# Shaping a minibinder for a STY0301 family protein

The starting design was a 79-residue minibinder that laid its third strand and first helix against a STY0301 family protein from Rhodocyclales. Every structure and binding outcome here was predicted by computer, and none was measured in an assay.

Target: MMMHQGMILLLATMALPGAGAVAGELRIDCPESIAAVESLDGAGEAWRVETDLGKRGKLLDSISVFSGPPVEMASLVPDRSSERKQRRISAWEFSTQSSEAYWVACTYTNSTLLLTRQLPSGVRRCELSERLRPNGVKLGIEDMKCEFD

Starting binder: VSKKKFRVRVEKDPESGRLIMFIEPLSPDGLSSTPKFIVPIVSEESALRAIERNARRELLSEEQLEKLKRQFKEELKKF

Backbone model:
């Protein structure tokens, strides 16, 4: 009785990892918030620095696509953008005729910090879905996915 | 060799005072359209590399690339 259950568990374990890896799709899971540590450059002795801990949390604002290293700030405008049913869908399409490298960057409200990640080579397309308030103001990020060979 | 045409434009962001480079495709009749790149200028050298990356991405000729670099330098003279 116990030997049959052990064999079933082994088979299930072996099947799961391989199936998830072959999709050619990457989900961009930006942290919803980050904790920023701030310091004052060049503070004199006349002043003391204290932290307002209620302002350390920085909320995810947007996701950008860069051509080349993010430090160079070469952001790409989406090739397509449309709005319907209080959602904005933005898409970037990448040429397969060149071997340019691309990065994504998570940006945060009231922060100069970017969380960056290089996209795998062969990326063909990225799509960002954002939720909107009824008045068209961005409410938040719903999803970001990239497709590649 | 690509038949697509682009132009480079530089503007100052009134809130931050930063210079921003735009790389814009041109329609066949020479009118510009929505920018393809929006590049807050970190340095002249990094902005030139962004122009070079656009040229490689769009398969532009060396003549087209050098024209864009000249436009960038001319645009910078406004400031």
């Amino acid at each position: 009785m116990m030997m049959h259950q052990g064999m079933i568990l082994l088979l299930a374990t072996m099947a799961l990892p391989g199936a998830g890896a072959v999709a050619g799709e990457l989900r961009i899971d930006c942290p919803e918030s980050i904790a920023a540590v701030e310091s004052l450059d060049g503070a004199g002795e006349a002043w003391r620095v204290e932290t307002d801990l209620g302002k350390r949390g920085k909320l995810l604002d947007s996701i950008s696509v860069f051509s080349g290293p993010p430090v160079e700030m070469a952001s790409l405008v989406p090739d397509r953008s449309s709005e319907r049913k209080q959602r904005r869908i933005s898409a970037w399409e990448f040429s397969t005729q060149s071997s340019e490298a691309y990065w994504v960057a998570c940006t945060y409200t009231n922060s100069t910090l970017l969380l960056t990640r290089q996209l795998p080579s062969g990326v063909r397309r990225c799509e960002l879905s954002e939720r909107l308030r009824p008045n068209g103001v961005k409410l938040g990020i719903e999803d970001m996915k990239c497709e590649f060979d | 060799v690509s038949k697509k045409k682009f132009r480079v434009r530089v503007e100052k962001d009134p809130e931050s005072g930063r210079l921003i480079m735009f790389i814009e495709p041109l329609s066949p009749d020479g009118l510009s359209s929505t920018p393809k790149f929006i590049v807050p200028i970190v340095s002249e050298e990094s902005a030139l590399r962004a122009i070079e990356r656009n040229a490689r991405r769009e398969l532009l000729s060396e003549e087209q690339l050098e024209k864009l670099k000249r436009q960038f330098k001319e645009e910078l003279k406004k400031f």

The binder's strand paired with the target through backbone hydrogen bonds, Lys36 to Val77 and Ile38 to Ser75. Lys36 also formed a salt bridge with Asp79, while Phe37, Val39, Pro40 and Val42 covered a patch including the target's Met73, Ala74 and Leu76. From the helix, Arg49 and Arg53 bridged to Glu72, Arg56 bridged to Glu100, and Arg57 met Tyr102.

Each round mutated the template, meaning the best design so far. Throughout, residues numbered below 60 are the binder's, and higher ones are the target's.

## Round 1: P35Y+K36Y+S46N

With P35Y+K36Y+S46N, predicted affinity fell sharply. No reliable complex emerged, so only the old contacts offered clues. Pro35 had grazed Val77, and Ser46, in the helix, had rested against Glu72. Tyrosine could not supply Lys36's positive charge to Asp79, one plausible cost.

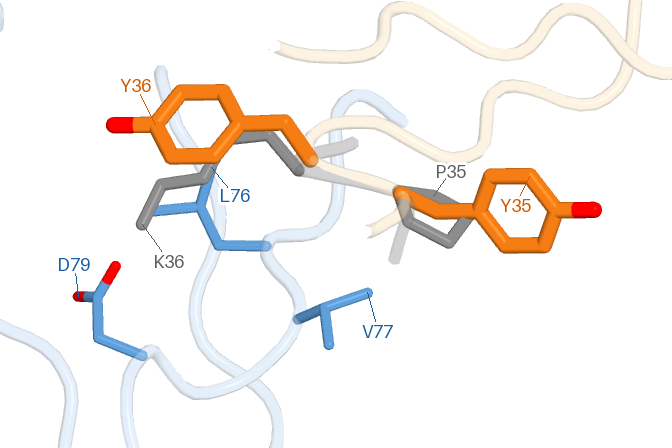
K36Y and P35Y near target Leu76, Val77 and Asp79, with old side chains gray, new ones orange and target residues blue. In every panel, a dashed line is a polar contact in that particular model; only those that persist from model to model count as bonds in the text.

## Round 2: P35F+K36E+I38F

P35F+K36E+I38F made the modelled interaction much weaker, and the binder's placement became uncertain. Glutamate at 36 would face Asp79 with a like charge, and the two new rings may have crowded the strand pairing around Val77.

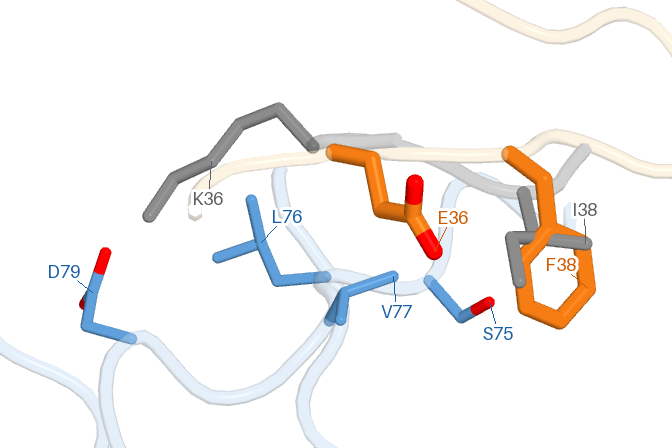
I38F and K36E, overlaid on the earlier design's pose, with target Ser75, Leu76, Val77 and Asp79.

## Round 3: P35F+A50Y

P35F+A50Y also brought a steep fall in predicted affinity, again without a trustworthy pose. Pro35 and the helix residue Ala50 had only brushed Val77 and Ala74, respectively. A light contact need not mean there is room for an aromatic ring.

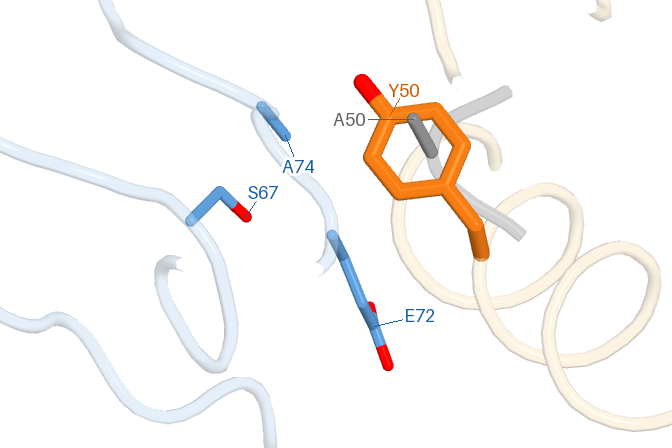
A50Y with target Ser67, Glu72 and Ala74.

## Round 4: V39G+R53L

The modelled interaction weakened greatly with V39G+R53L, and no dependable arrangement was found. Glycine removed the side chain that had covered Ala74, and it tends to destabilize strands. Leucine could reproduce neither Arg53's salt bridge to Glu72 nor its hydrogen bond to the Ser67 backbone.

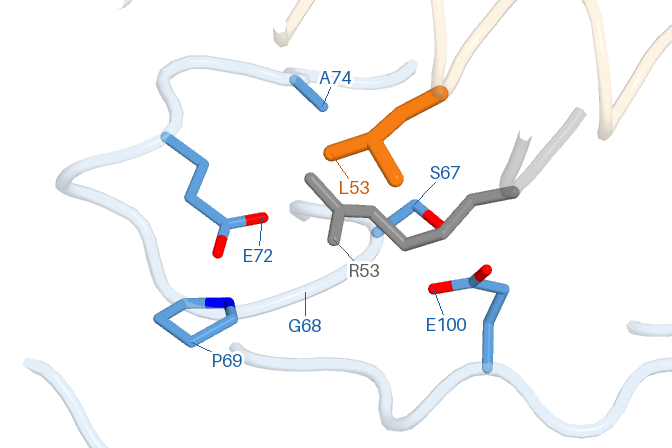
R53L with target Ser67, Gly68, Glu72 and Glu100.

## Round 5: F37Y+P40F+L59P

Predicted affinity fell with F37Y+P40F+L59P. Tyr37 kept the old ring's contacts and added a hydrogen bond to Ser67, Phe40 stayed against Met73, and loop position 59 still skimmed Gln97. The helix contacts shifted, however: Arg53 and Arg57 gained packing, but Arg56 lost its packing with Glu100 and Arg57 its hydrogen bond to Tyr102. An added hydrogen bond did not guarantee a net gain.

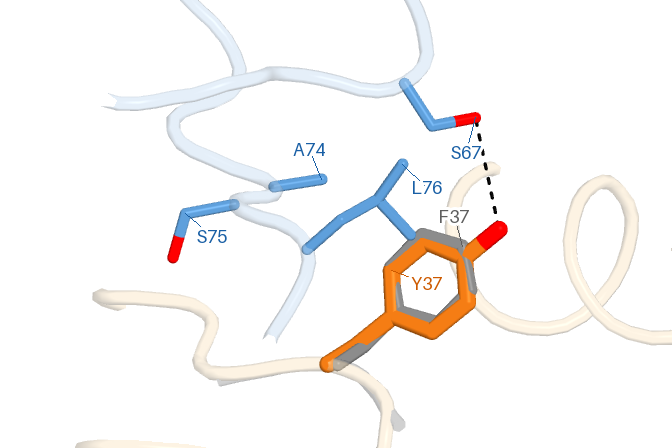
F37Y with target Ser67, Ala74, Ser75 and Leu76.

## Round 6: R53L+R57E

R53L+R57E left the modelled interaction far weaker and the pose unresolved. Arg53 had bridged to Glu72, and Arg57 had hydrogen-bonded to Tyr102 and the Glu93 backbone. Removing both positive charges and adding a negative one probably suited this acidic surface poorly.

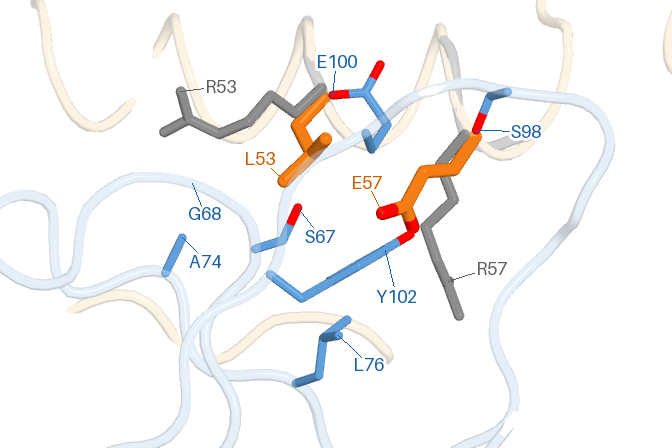
R57E and R53L, overlaid on the earlier design's pose, with target Ser67, Glu100 and Tyr102.

## Round 7: P35V+F37V+N54H

With P35V+F37V+N54H, predicted affinity rose, and this became the template. Val35 settled against Val77, which proline had only grazed. Val37 kept Ala74 and Leu76 but gave up Ser67, and Arg57 lost its hydrogen bond to Tyr102. Position 54, in the helix, made no lasting target contact before or after. Valine favors strands, so better strand geometry may have helped, though no mutation was tested alone.

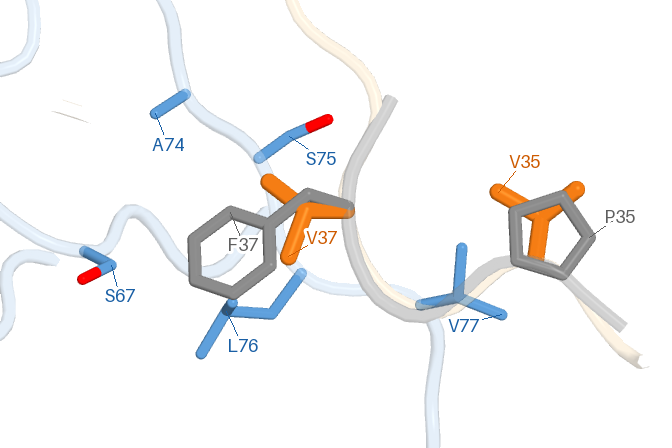
F37V and P35V with target Ala74, Leu76 and Val77.

## Round 8: K36Y+P40Y+R49K

K36Y+P40Y+R49K lowered predicted affinity substantially. Tyr40 gained a backbone hydrogen bond with Met73, and Tyr36 preserved the one with Val77. But the Asp79 salt bridge vanished, and Lys49 scarcely reached Glu72. The lost charge pairs probably outweighed the extended strand pairing.

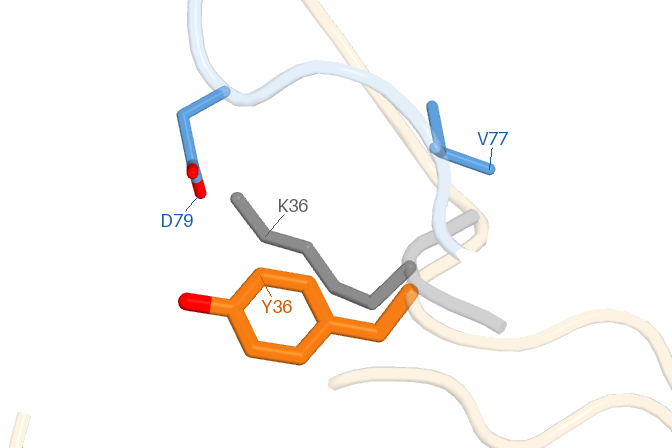
K36Y with target Val77 and Asp79.

## Round 9: P40I+R49Y+R57K

After P40I+R49Y+R57K, the modelled interaction was much weaker, with no credible pose to inspect. Pro40 had touched Met73, Arg49 had paired with Glu72, and Arg57 had leaned on Tyr102. Tyrosine at 49 ruled out that salt bridge, but the damage could not be apportioned.

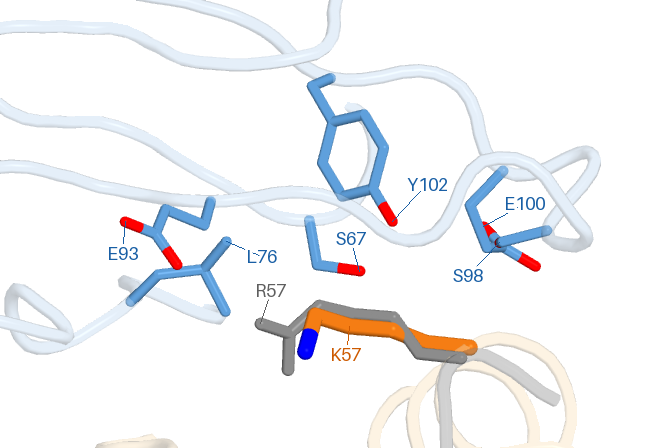
R57K with target Glu93, Glu100 and Tyr102.

## Round 10: R53K+R57I+L59N

Predicted affinity dropped steeply with R53K+R57I+L59N, and the complex was again poorly defined. The original side chains had met Gly68 and Glu72, Tyr102, and Gln97, respectively. Lysine kept the charge at 53 but lacked arginine's flat, branched tip, which may have mattered alongside the other two losses.

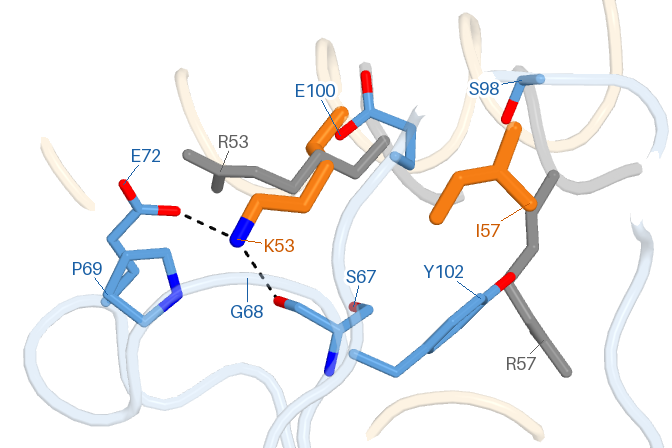
R53K and R57I with target Gly68, Glu72, Glu100 and Tyr102.

## Round 11: P25L+P40W

P25L+P40W strengthened the modelled interaction and was carried forward as the new template. Trp40 lay against Met73 and formed a backbone hydrogen bond with it, using an amide hydrogen that proline lacks. Arg53 picked up packing and hydrogen bonds with Ser67, while Val37 left Ala74. Position 25, in the second strand, remained without a stable target contact, though leucine there might have helped the fold.

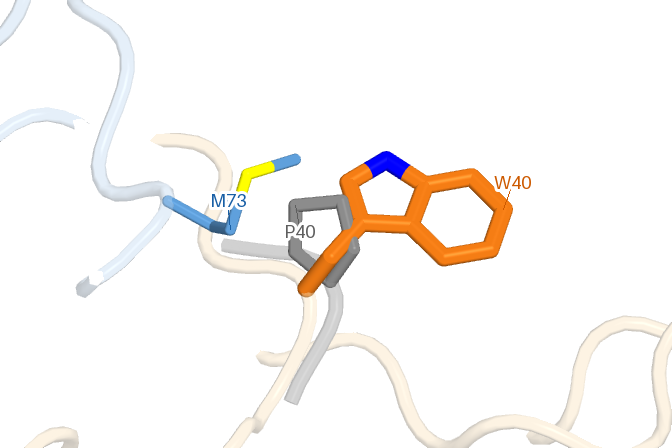
P40W with target Met73.

## Round 12: R49K+R53N

A large fall in predicted affinity followed R49K+R53N. Lys49 held the Glu72 salt bridge this time, but the shorter Asn53 lost Ser67, Gly68 and Glu72, touching Glu100 instead. Ser46 and Arg56 also lost packing. Position 53 looked the likelier cause.

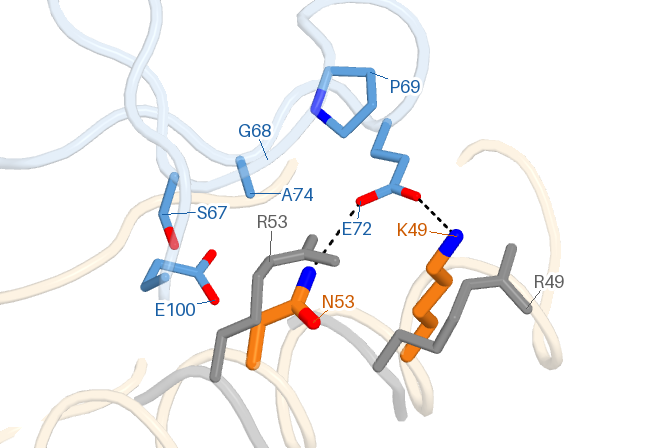
R53N and R49K with target Ser67, Gly68, Glu72 and Glu100.

## Round 13: I38V+R53F

I38V+R53F weakened the modelled interaction considerably. Val38 kept its hydrogen bonds to Ser75 but no longer reached Val77. Phe53 nestled among Ser67, Gly68 and residues 100 to 102, without arginine's hydrogen bonds or salt bridge. Arg57 traded Ser67 for Leu76, Asp79 and Glu93. The new contacts apparently could not replace the old ones.

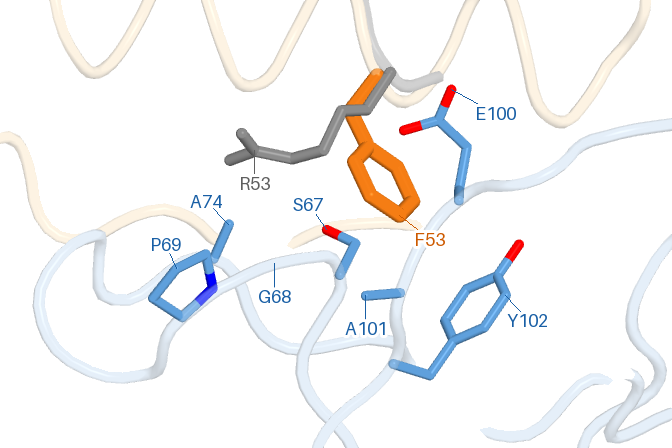
R53F with target Ser67, Gly68, Glu100, Ala101 and Tyr102.

## Round 14: V37I+V39A

With V37I+V39A, predicted affinity declined. Ile37 pressed against Leu76 more firmly than valine had, and Ala39 still touched Ala74, but Arg53 lost a hydrogen bond to Ser67. The smaller alanine may have covered Ala74 less well, though the contacts did not settle the cause.

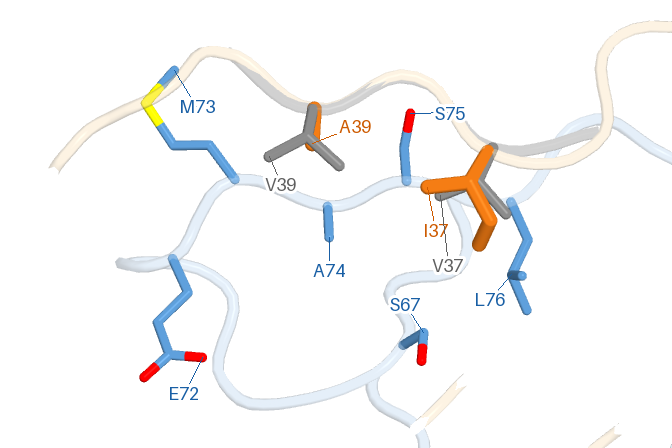
V37I and V39A with target Ala74, Ser75 and Leu76.

## Round 15: I38Y+V39I+R56M

The modelled interaction became far weaker with I38Y+V39I+R56M. Tyr38 stayed against Val77 and paired with Ser75, but lost an additional hydrogen bond there. Ile39 retained Ala74, while Trp40 lost its backbone bond to Met73. Neutral Met56 abandoned Glu100, and although Arg57 took over that salt bridge, it seemingly did not offset the frayed strand pairing.

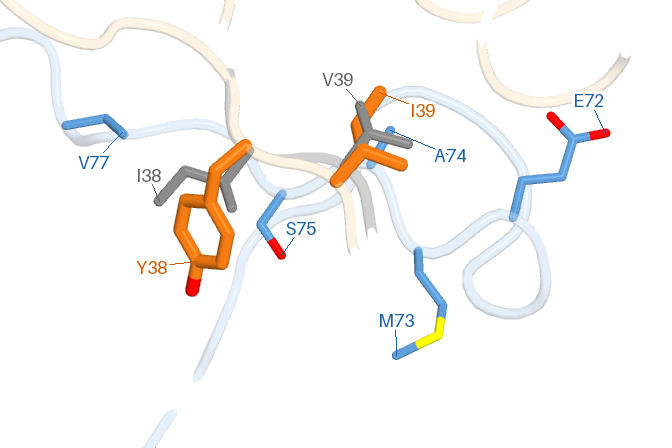
I38Y and V39I with target Met73, Ala74, Ser75 and Val77.

## Round 16: K36L+R53S

K36L+R53S cut predicted affinity heavily. Leu36 kept the backbone bond to Val77 but lost Asp79. Ser53 hydrogen-bonded to Ser67 and Glu100 but did not reach Glu72. Trp40's backbone bond and the packing of Val42 and Ser46 went too, suggesting that the interface loosened around Glu72 and Met73.

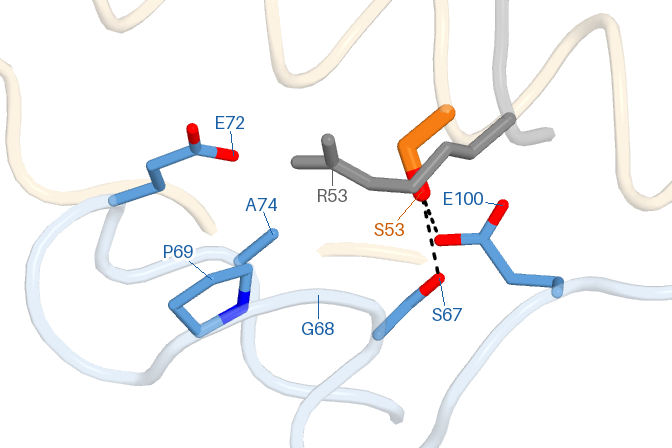
R53S with target Ser67, Gly68, Glu72 and Glu100.

## The final design and what the target wants

The best design came from round 11 and carried P25L+P35V+F37V+P40W+N54H. Its predicted affinity was far above the starting design's, and its interface was modelled with confidence.

Final binder: VSKKKFRVRVEKDPESGRLIMFIELLSPDGLSSTVKVIVWIVSEESALRAIERHARRELLSEEQLEKLKRQFKEELKKF

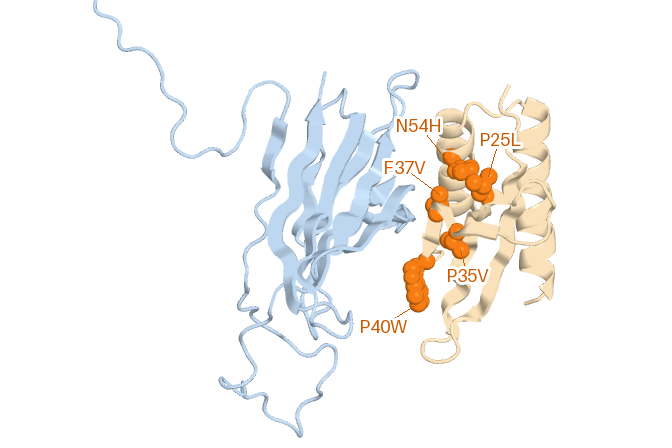
The final complex, with the target pale blue, the binder pale orange and side chains that differ from the start as orange spheres.

Because mutations always came in groups, preferences at single positions remained inferences.

The predictions favored a binder strand whose backbone paired at 36, 38 and 40 with the target's Val77, Ser75 and Met73. Its preferred side chains were mostly compact and hydrophobic: valine at 35 and isoleucine at 38 against Val77, valine at 37, and valine at 39 against Ala74. Tryptophan at 40 and valine at 42 covered Met73.

They also favored positive side chains facing the target's acids: Lys36 for Asp79, Arg49 and Arg53 for Glu72, and Arg56 for Glu100, with Arg57 meeting Ser67 and Tyr102. Arg53 had the most extensive support, since every variant replacing it, even with lysine, was predicted to bind far more weakly.

The predictions argued against removing or reversing those charges, shrinking position 39, or introducing aromatic rings at 35, 38 or 50.